User: The target is a glutaredoxin domain-containing protein from Bacteria candidate phyla.

Target sequence: MAQPQVTVYSTQTCPFCKMEKEYLDEKKIQYTNYFVDQDSAKADEMIKKSGQMGVPVTIIEKDGKEEIVVGFDKSKLNSLLGIF

Starting minibinder: GPFRLSRRTLRRRTRRILRKYFKNPLEGASYDETVVNAIENGELEEILEVILEHMEASPEEQAEFAREMRELAREAQ

Modelled complex:
Amino acid sequence: MAQPQVTVYSTQTCPFCKMEKEYLDEKKIQYTNYFVDQDSAKADEMIKKSGQMGVPVTIIEKDGKEEIVVGFDKSKLNSLLGIF
Amino acid sequence: GPFRLSRRTLRRRTRRILRKYFKNPLEGASYDETVVNAIENGELEEILEVILEHMEASPEEQAEFAREMRELAREAQ
């Protein structure tokens, strides 16, 4: 079963970004994190993909499909990542 | 879905409340989609607790914010 590629756009001060990453760590989900307050190219990428400037934004790529989760959404993360 | 308010209306109402209580627009903007998600998922209280812990406001303002968010959630259900 192919492992999804997970990318999290966050800031260092965002409490929901920390909450999401702690949840993903707890569930043993591997992800790449970009701090968009330190990386303007990644901030631009996030805005282009999500259409807005807020964090967190989570990109989940699986089987050639890309899903975008805007804001912390445990229910949607569970559904997309197969977490029970 | 079973929501009384469209997600677009819920987002607009959420942003209006956040702008009233958070003077730093980046802080408020970082909350809006998470609050909308929480209301739709029936998880507002967990998210609200985190916001209140980080909110620089009087206890009266915090209580007013919480009441407005809870009322919005009731309208959205």
């Amino acid at each position: 079963m192919a492992q999804p590629q997970v990318t999290v756009y966050s800031t260092q001060t965002c409490p929901f970004c920390k909450m999401e990453k702690e949840y993903l760590d707890e569930k043993k989900i591997q992800y790449t994190n970009y701090f968009v307050d330190q990386d303007s190219a990644k901030a631009d990428e996030m805005i282009k993909k999500s259409g807005q400037m807020g964090v967190p934004v989570t990109i989940i790529e699986k089987d050639g499909k890309e899903e975008i989760v805007v804001g912390f959404d445990k229910s949607k993360l569970n559904s997309l990542l197969g977490i029970f | 879905g079973p929501f009384r308010l469209s997600r677009r209306t819920l987002r607009r109402r959420t942003r209006r409340i956040l702008r009233k209580y958070f003077k730093n627009p980046l802080e408020g903007a970082s909350y809006d989609e998470t609050v909308v998600n929480a209301i739709e998922n029936g998880e507002l209280e967990e998210i609200l607790e985190v916001i209140l812990e980080h909110m620089e406001a009087s206890p009266e303002e915090q209580a007013e914010f919480a009441r407005e968010m809870r009322e919005l959630a009731r309208e959205a259900q």

Reply: Every structure and binding effect described here is computed, not measured.

User: What happens if the binder changes alanine 29 to arginine and glutamate 46 to glutamine?

Reply: The variant is disfavored by the calculation, so the starting design remains the incumbent. In helix 3, Glu46 rests against the target's Met19 and forms a salt bridge with its Lys74, whereas uncharged Gln46 has no lasting contact. Arg29, in helix 2, only grazes target Met53 and Gly54, while binder Thr34 picks up packing against target Phe72. Losing the charge pair may contribute, but the mutations are not tested separately.

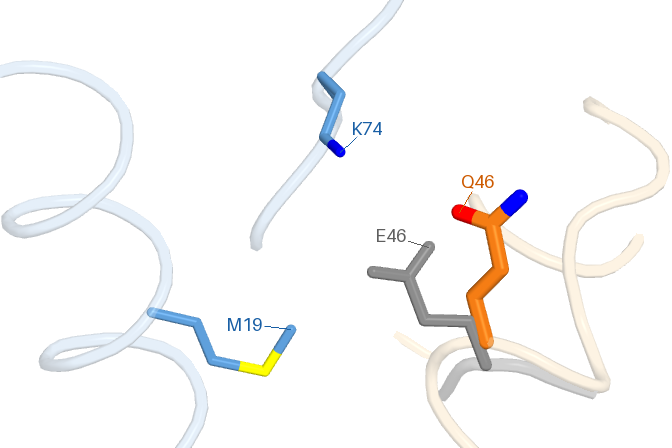
Glutamate 46 to glutamine is shown with target Met19 and Lys74, with the old side chain gray, the new one orange and target residues blue. Throughout, dashed lines are the polar contacts of just the one model drawn; the text follows the consensus of the predictions, so the two can differ.

User: What about serine 30 to asparagine?

Reply: This is predicted to strengthen binding, and the variant becomes the incumbent. Ser30, in helix 2, merely brushes the target's Gly54 and Val55. Asn30 hydrogen-bonds to the Val55 backbone, suggesting that the longer amide side chain reaches a partner in this loop that serine cannot use well.

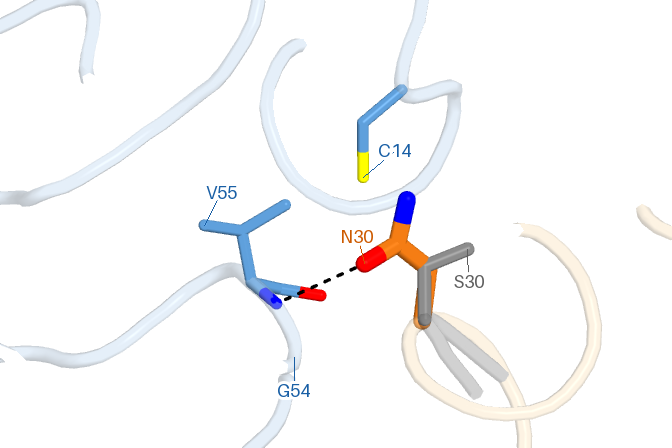
Serine 30 to asparagine is shown with target Cys14, Gly54 and Val55.

User: And threonine 34 to leucine?

Reply: It comes out far behind in the prediction and is dropped. Thr34, in helix 2, sits against the target's Phe16 and Phe72 and hydrogen-bonds to the Phe72 backbone. With leucine, the binder has no reliable modelled placement. Leucine is bulkier and lacks a hydroxyl, so crowding and a lost hydrogen bond are both plausible causes.

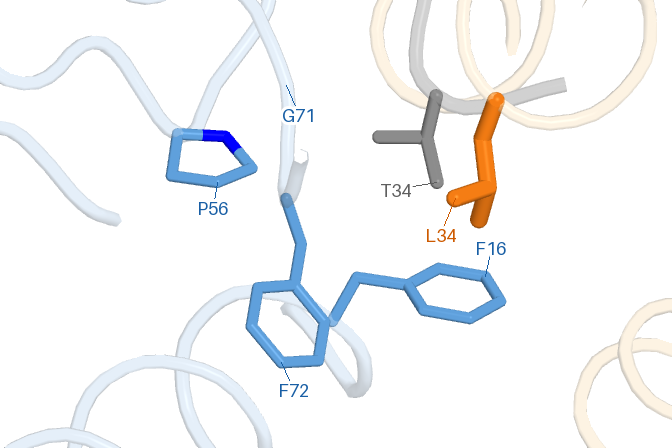
Threonine 34 to leucine is shown with target Phe16, Pro56, Gly71 and Phe72.

User: How do glutamate 46 to isoleucine and valine 50 to tyrosine fare together?

Reply: The pair is strongly disfavored by the calculation, and the incumbent stays. In helix 3, Val50 nestles against target Pro15, Phe16 and Met19, while Glu46 meets Met19 and Lys74. The variant yields no trustworthy bound arrangement. A tyrosine ring may be too large for valine's space, and isoleucine cannot form a salt bridge, but their effects cannot be separated.

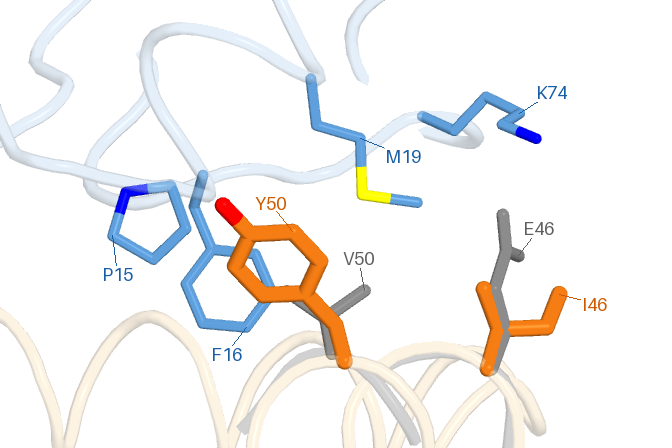
Valine 50 to tyrosine and glutamate 46 to isoleucine are laid onto the earlier design's pose, with target Pro15, Phe16, Met19 and Lys74.

User: What does isoleucine 51 to arginine do?

Reply: It is predicted to weaken binding greatly and is not kept. Both side chains lie against the target's Phe16 from helix 3. Elsewhere, binder Ile47 trades target Phe72 for Met19, and binder Asn30 gains contact with target Gly54. These shifts do not clearly explain so large an effect, though a flexible, charged side chain probably suits this hydrophobic patch poorly.

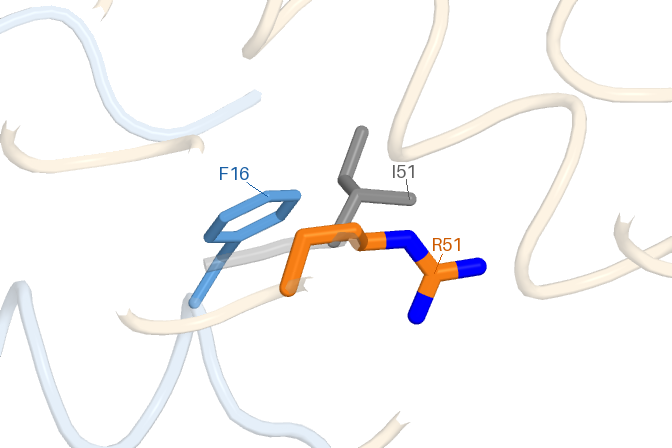
Isoleucine 51 to arginine is shown with target Phe16.

User: Suppose the mutations are valine 50 to threonine and isoleucine 51 to glutamate?

Reply: That variant falls far behind in the prediction, leaving the incumbent in place. Val50 and Ile51 both help cover the target's Phe16, and after the change no dependable complex emerges. Threonine keeps valine's shape but adds a hydroxyl, and glutamate adds a charge. Burying polar groups here is likely costly, although neither mutation can be singled out.

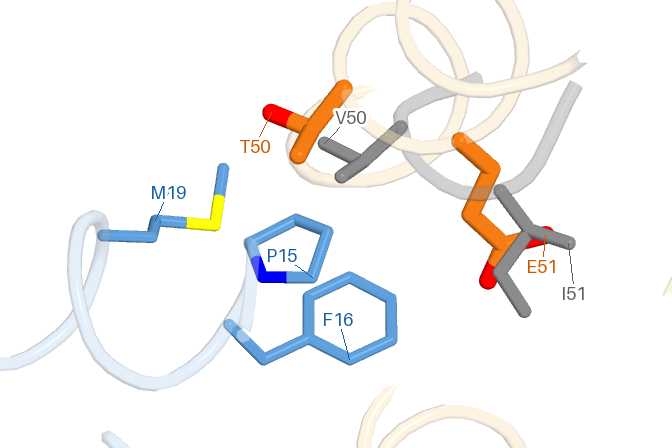
Valine 50 to threonine and isoleucine 51 to glutamate are shown with target Pro15, Phe16 and Met19.

User: How about glycine 28 to valine with glutamate 33 to glycine?

Reply: The calculation favors this variant, which becomes the incumbent with Asn30 retained. Both positions are in helix 2. Residue 28 has no steady target contact before or after, and Glu33's packing against target Val70 gives way to Gly33's faint contact with Val70 and Gly71.

Binder Arg11 gains a hydrogen bond to target Gln52, while binder Glu46 loses its salt bridge to Lys74 and binder Ile47 loses contact with Phe72. The binder may settle a little differently, but the contacts do not reveal which mutation helps. The salt bridge appears dispensable in this setting.

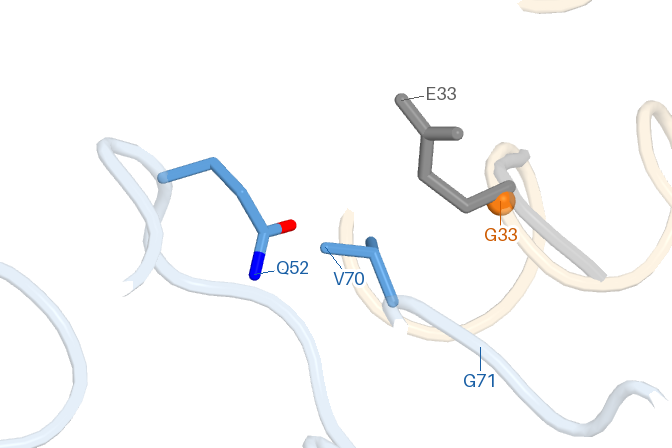
Glutamate 33 to glycine is shown with target Gln52, Val70 and Gly71.

User: What is the effect of leucine 5 to tryptophan?

Reply: It is predicted to be neutral, so Leu5 stays. This binder loop position makes no persistent target contact with either side chain, which probably leaves the large ring nothing to contribute.

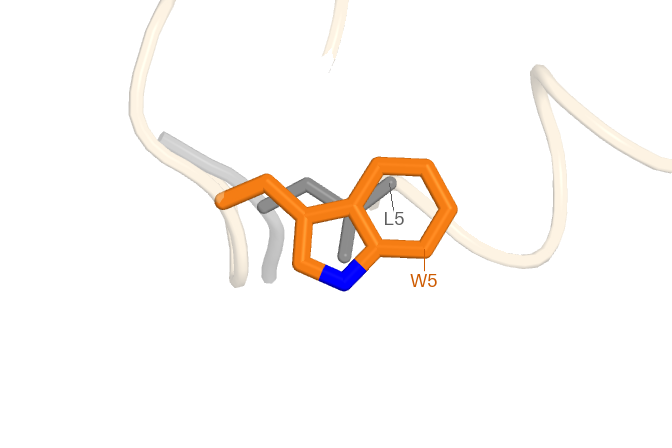
Leucine 5 to tryptophan is shown, with no target residue close enough to draw.

User: And glutamate 43 to aspartate plus glutamate 64 to alanine?

Reply: The variant comes out about level in the prediction and is not adopted. The binder shortens an acidic side chain in helix 3 and removes a charge in helix 4, but neither position engages the target before or after.

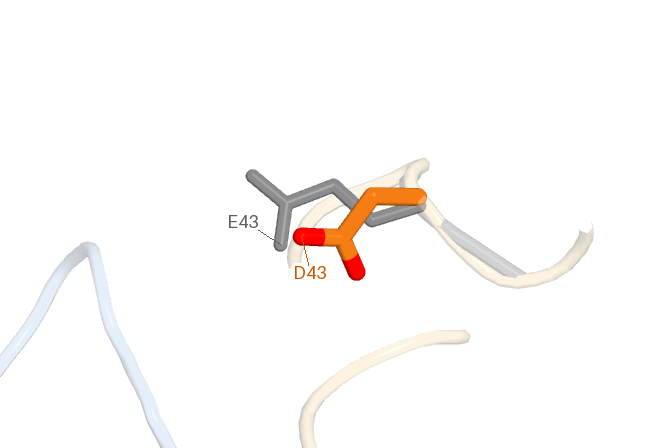
Glutamate 43 to aspartate is shown, with no target residue near enough to appear.

User: What if valine 35 to threonine accompanies glutamate 43 to aspartate?

Reply: Predicted binding is essentially unchanged, and the incumbent holds. Neither the old nor the new residues make steady target contact. Although position 35 directly follows Thr34, successive helix residues point in different directions, which may explain why the added hydroxyl is tolerated.

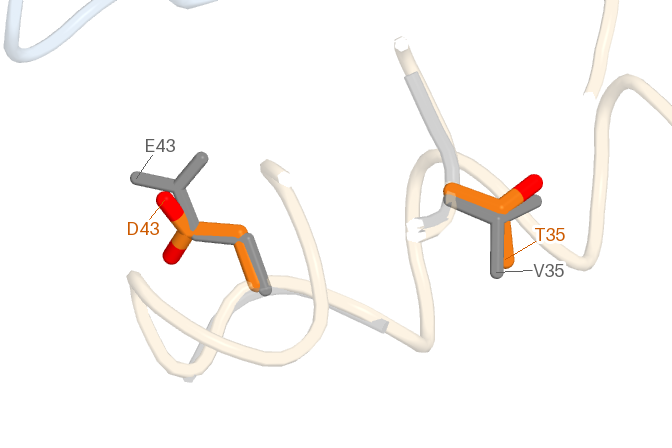
Valine 35 to threonine and glutamate 43 to aspartate are shown, with no target residue close enough to draw.

User: How does threonine 34 to alanine do alongside isoleucine 47 to leucine?

Reply: The combination is predicted to be highly deleterious and is discarded. Ala34 and helix 3's Leu47 still contact the target's Phe16, but the hydrogen bond from position 34 to the Phe72 backbone is gone. Alanine, like leucine at 34 earlier, lacks threonine's hydroxyl, which hints that this bond matters. The altered branching at 47 could also contribute.

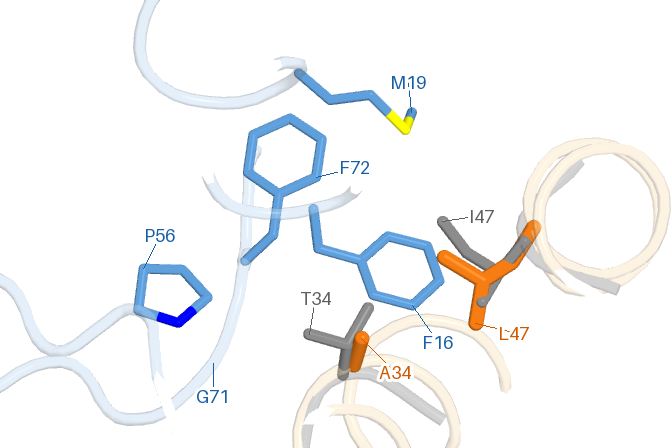
Threonine 34 to alanine and isoleucine 47 to leucine are shown with target Phe16, Met19, Pro56, Gly71 and Phe72.

User: What about alanine 29 to leucine and asparagine 30 to aspartate?

Reply: Together they are predicted to be neutral, so Ala29 and Asn30 remain. Where Ala29 only skims the target's loop, Leu29 packs against Met53 and Gly54 and makes a backbone-to-backbone hydrogen bond with Val55. Asp30 gives up asparagine's bond and packing with Val55 and lies against target Cys14 instead, while binder Val50 loses target Pro15. The gains and losses may roughly cancel.

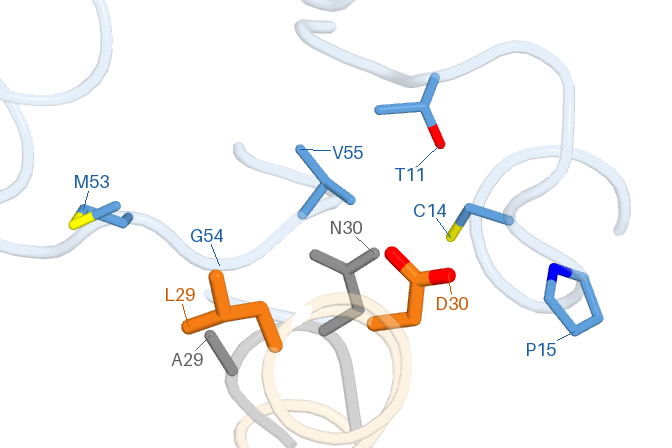
Asparagine 30 to aspartate and alanine 29 to leucine are shown with target Cys14, Pro15, Met53, Gly54 and Val55.

User: What follows from asparagine 37 to serine and asparagine 41 to glutamine?

Reply: Binding is predicted to weaken sharply, and the incumbent stands. In helix 2, Asn37 hydrogen-bonds to the backbone of target Val70 and Phe72, and Asn41 to target Asp73. Ser37 bonds instead to Asp73 and the Lys74 backbone, while Gln41 simply rests on Ser75. Binder Arg11 also loses its bond to Gln52, and binder Tyr31 its contact with Pro15. The asparagines seem to have the right reach for this stretch of the target, though their separate contributions are unknown.

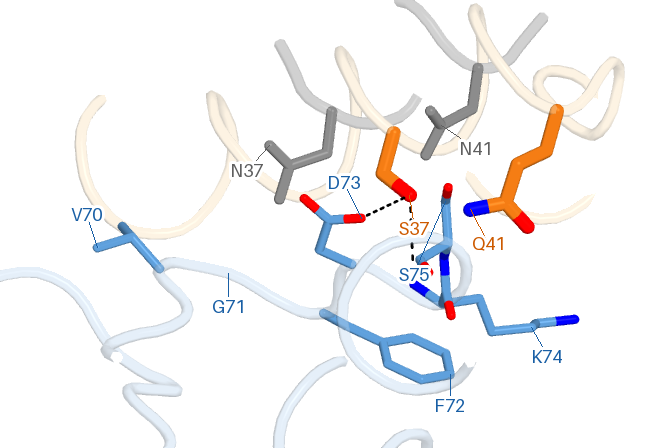
Asparagine 37 to serine and asparagine 41 to glutamine are shown with target Val70, Phe72, Asp73, Lys74 and Ser75.

User: And glutamate 27 to glutamine?

Reply: The calculation shows no clear preference, so Glu27 is kept. This helix 2 position has no stable target contact in either form, and its charge seems to matter little.

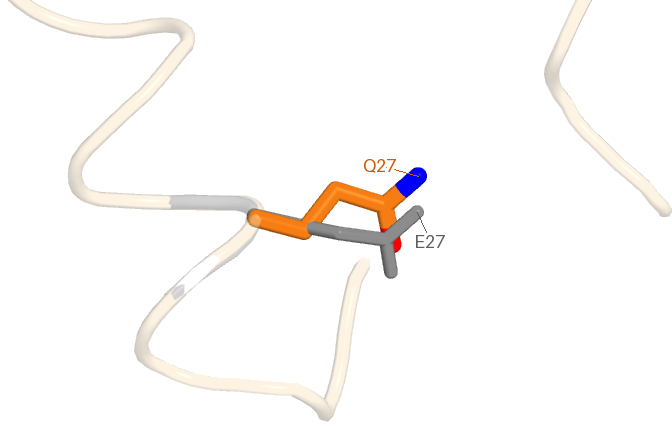
Glutamate 27 to glutamine is shown, with no target residue near enough to appear.

User: What does glutamate 68 to aspartate do?

Reply: It ends up roughly even with the incumbent in the prediction and is not carried forward. The mutation preserves the charge at a helix 4 position where neither side chain engages the target.

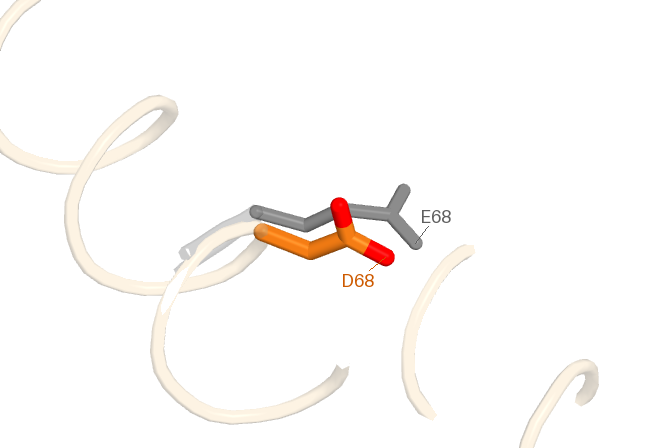
Glutamate 68 to aspartate is shown, with no target residue close enough to draw.

User: How does threonine 34 to tryptophan fare?

Reply: The calculation heavily disfavors it, and Thr34 stays. Threonine packs against target Phe16 and bonds to the Phe72 backbone, whereas with tryptophan the binder cannot be placed with confidence. The ring is probably too large. Taken with the leucine and alanine variants, this suggests the site needs both a compact shape and a well-placed hydroxyl.

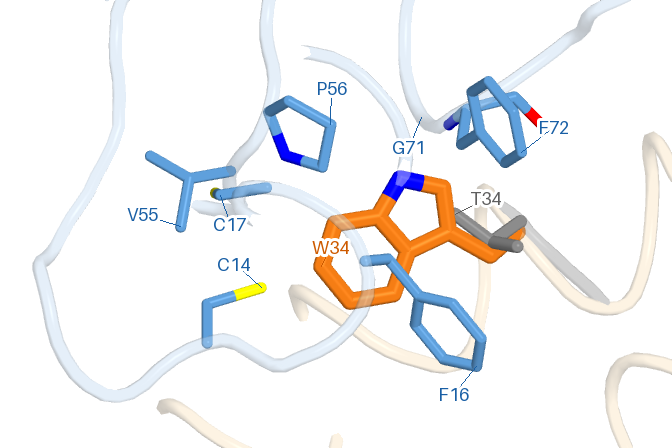
Threonine 34 to tryptophan is laid onto the earlier design's pose, with target Cys14, Phe16, Val55, Pro56 and Phe72.

User: And tyrosine 31 to asparagine?

Reply: This is predicted to be strongly deleterious and is not kept. Tyr31, in helix 2, covers target Pro15 and Phe16. Asn31 still meets Phe16 and adds hydrogen bonds to the backbone of target Val55 and Phe72, but both it and binder Val50 lose Pro15. The new polar contacts apparently cannot replace the ring's broad packing.

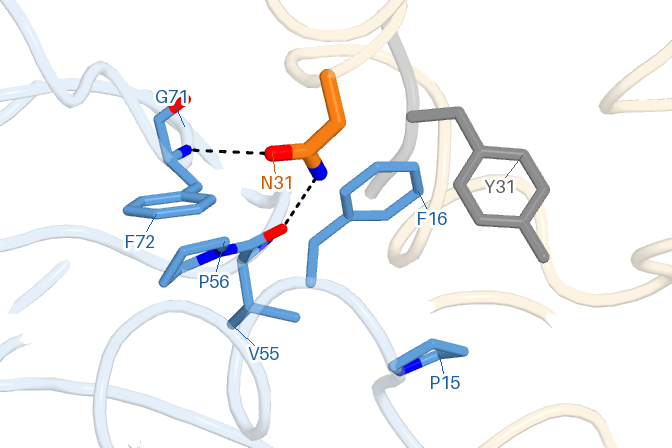
Tyrosine 31 to asparagine is shown with target Pro15, Phe16, Val55 and Phe72.

User: Which design is best overall, and what does this target want?

Reply: The best design carries glycine 28 to valine, serine 30 to asparagine and glutamate 33 to glycine. It comes out far ahead of the start in the prediction, with a confidently modelled interface.

Final sequence: GPFRLSRRTLRRRTRRILRKYFKNPLEVANYDGTVVNAIENGELEEILEVILEHMEASPEEQAEFAREMRELAREAQ

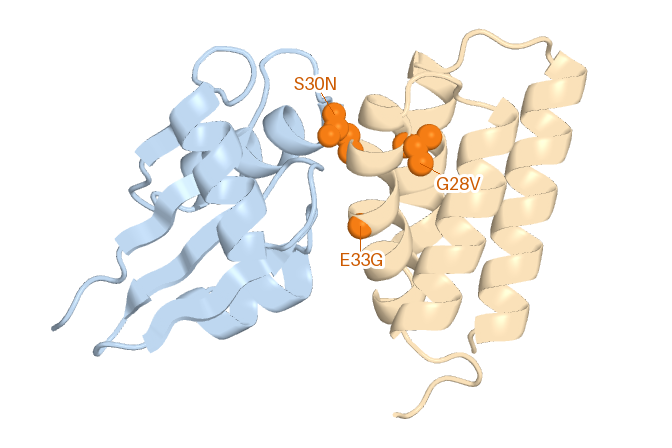
The whole final complex is shown with the target pale blue, the binder pale orange and side chains that differ from the start as orange spheres.

The predictions favor a hydrophobic cover over the target's Pro15, Phe16 and Met19. The binder supplies it with an aromatic ring at Tyr31 and branched, nonpolar side chains at Ile47, Val50 and Ile51, with His54 against Pro15.

Beside that patch, they favor compact polar binder residues of the right reach: Asn30 for the target's Val55 backbone, Thr34 for the Phe72 backbone, Asn37 for the Val70 and Phe72 backbone, and Asn41 for Asp73. Val28 and Gly33 are favored as a pair, accompanied by a bond from binder Arg11 to target Gln52.

The predictions argue against replacing Thr34, trading the Tyr31 ring for a small amide, or putting charge at 51. Variants that make position 50 bulky or polar, or alter both Asn37 and Asn41, also fare badly, though these involve paired mutations. The changes tried at noncontacting binder positions 5, 27, 35, 43, 64 and 68 offer no predicted gain.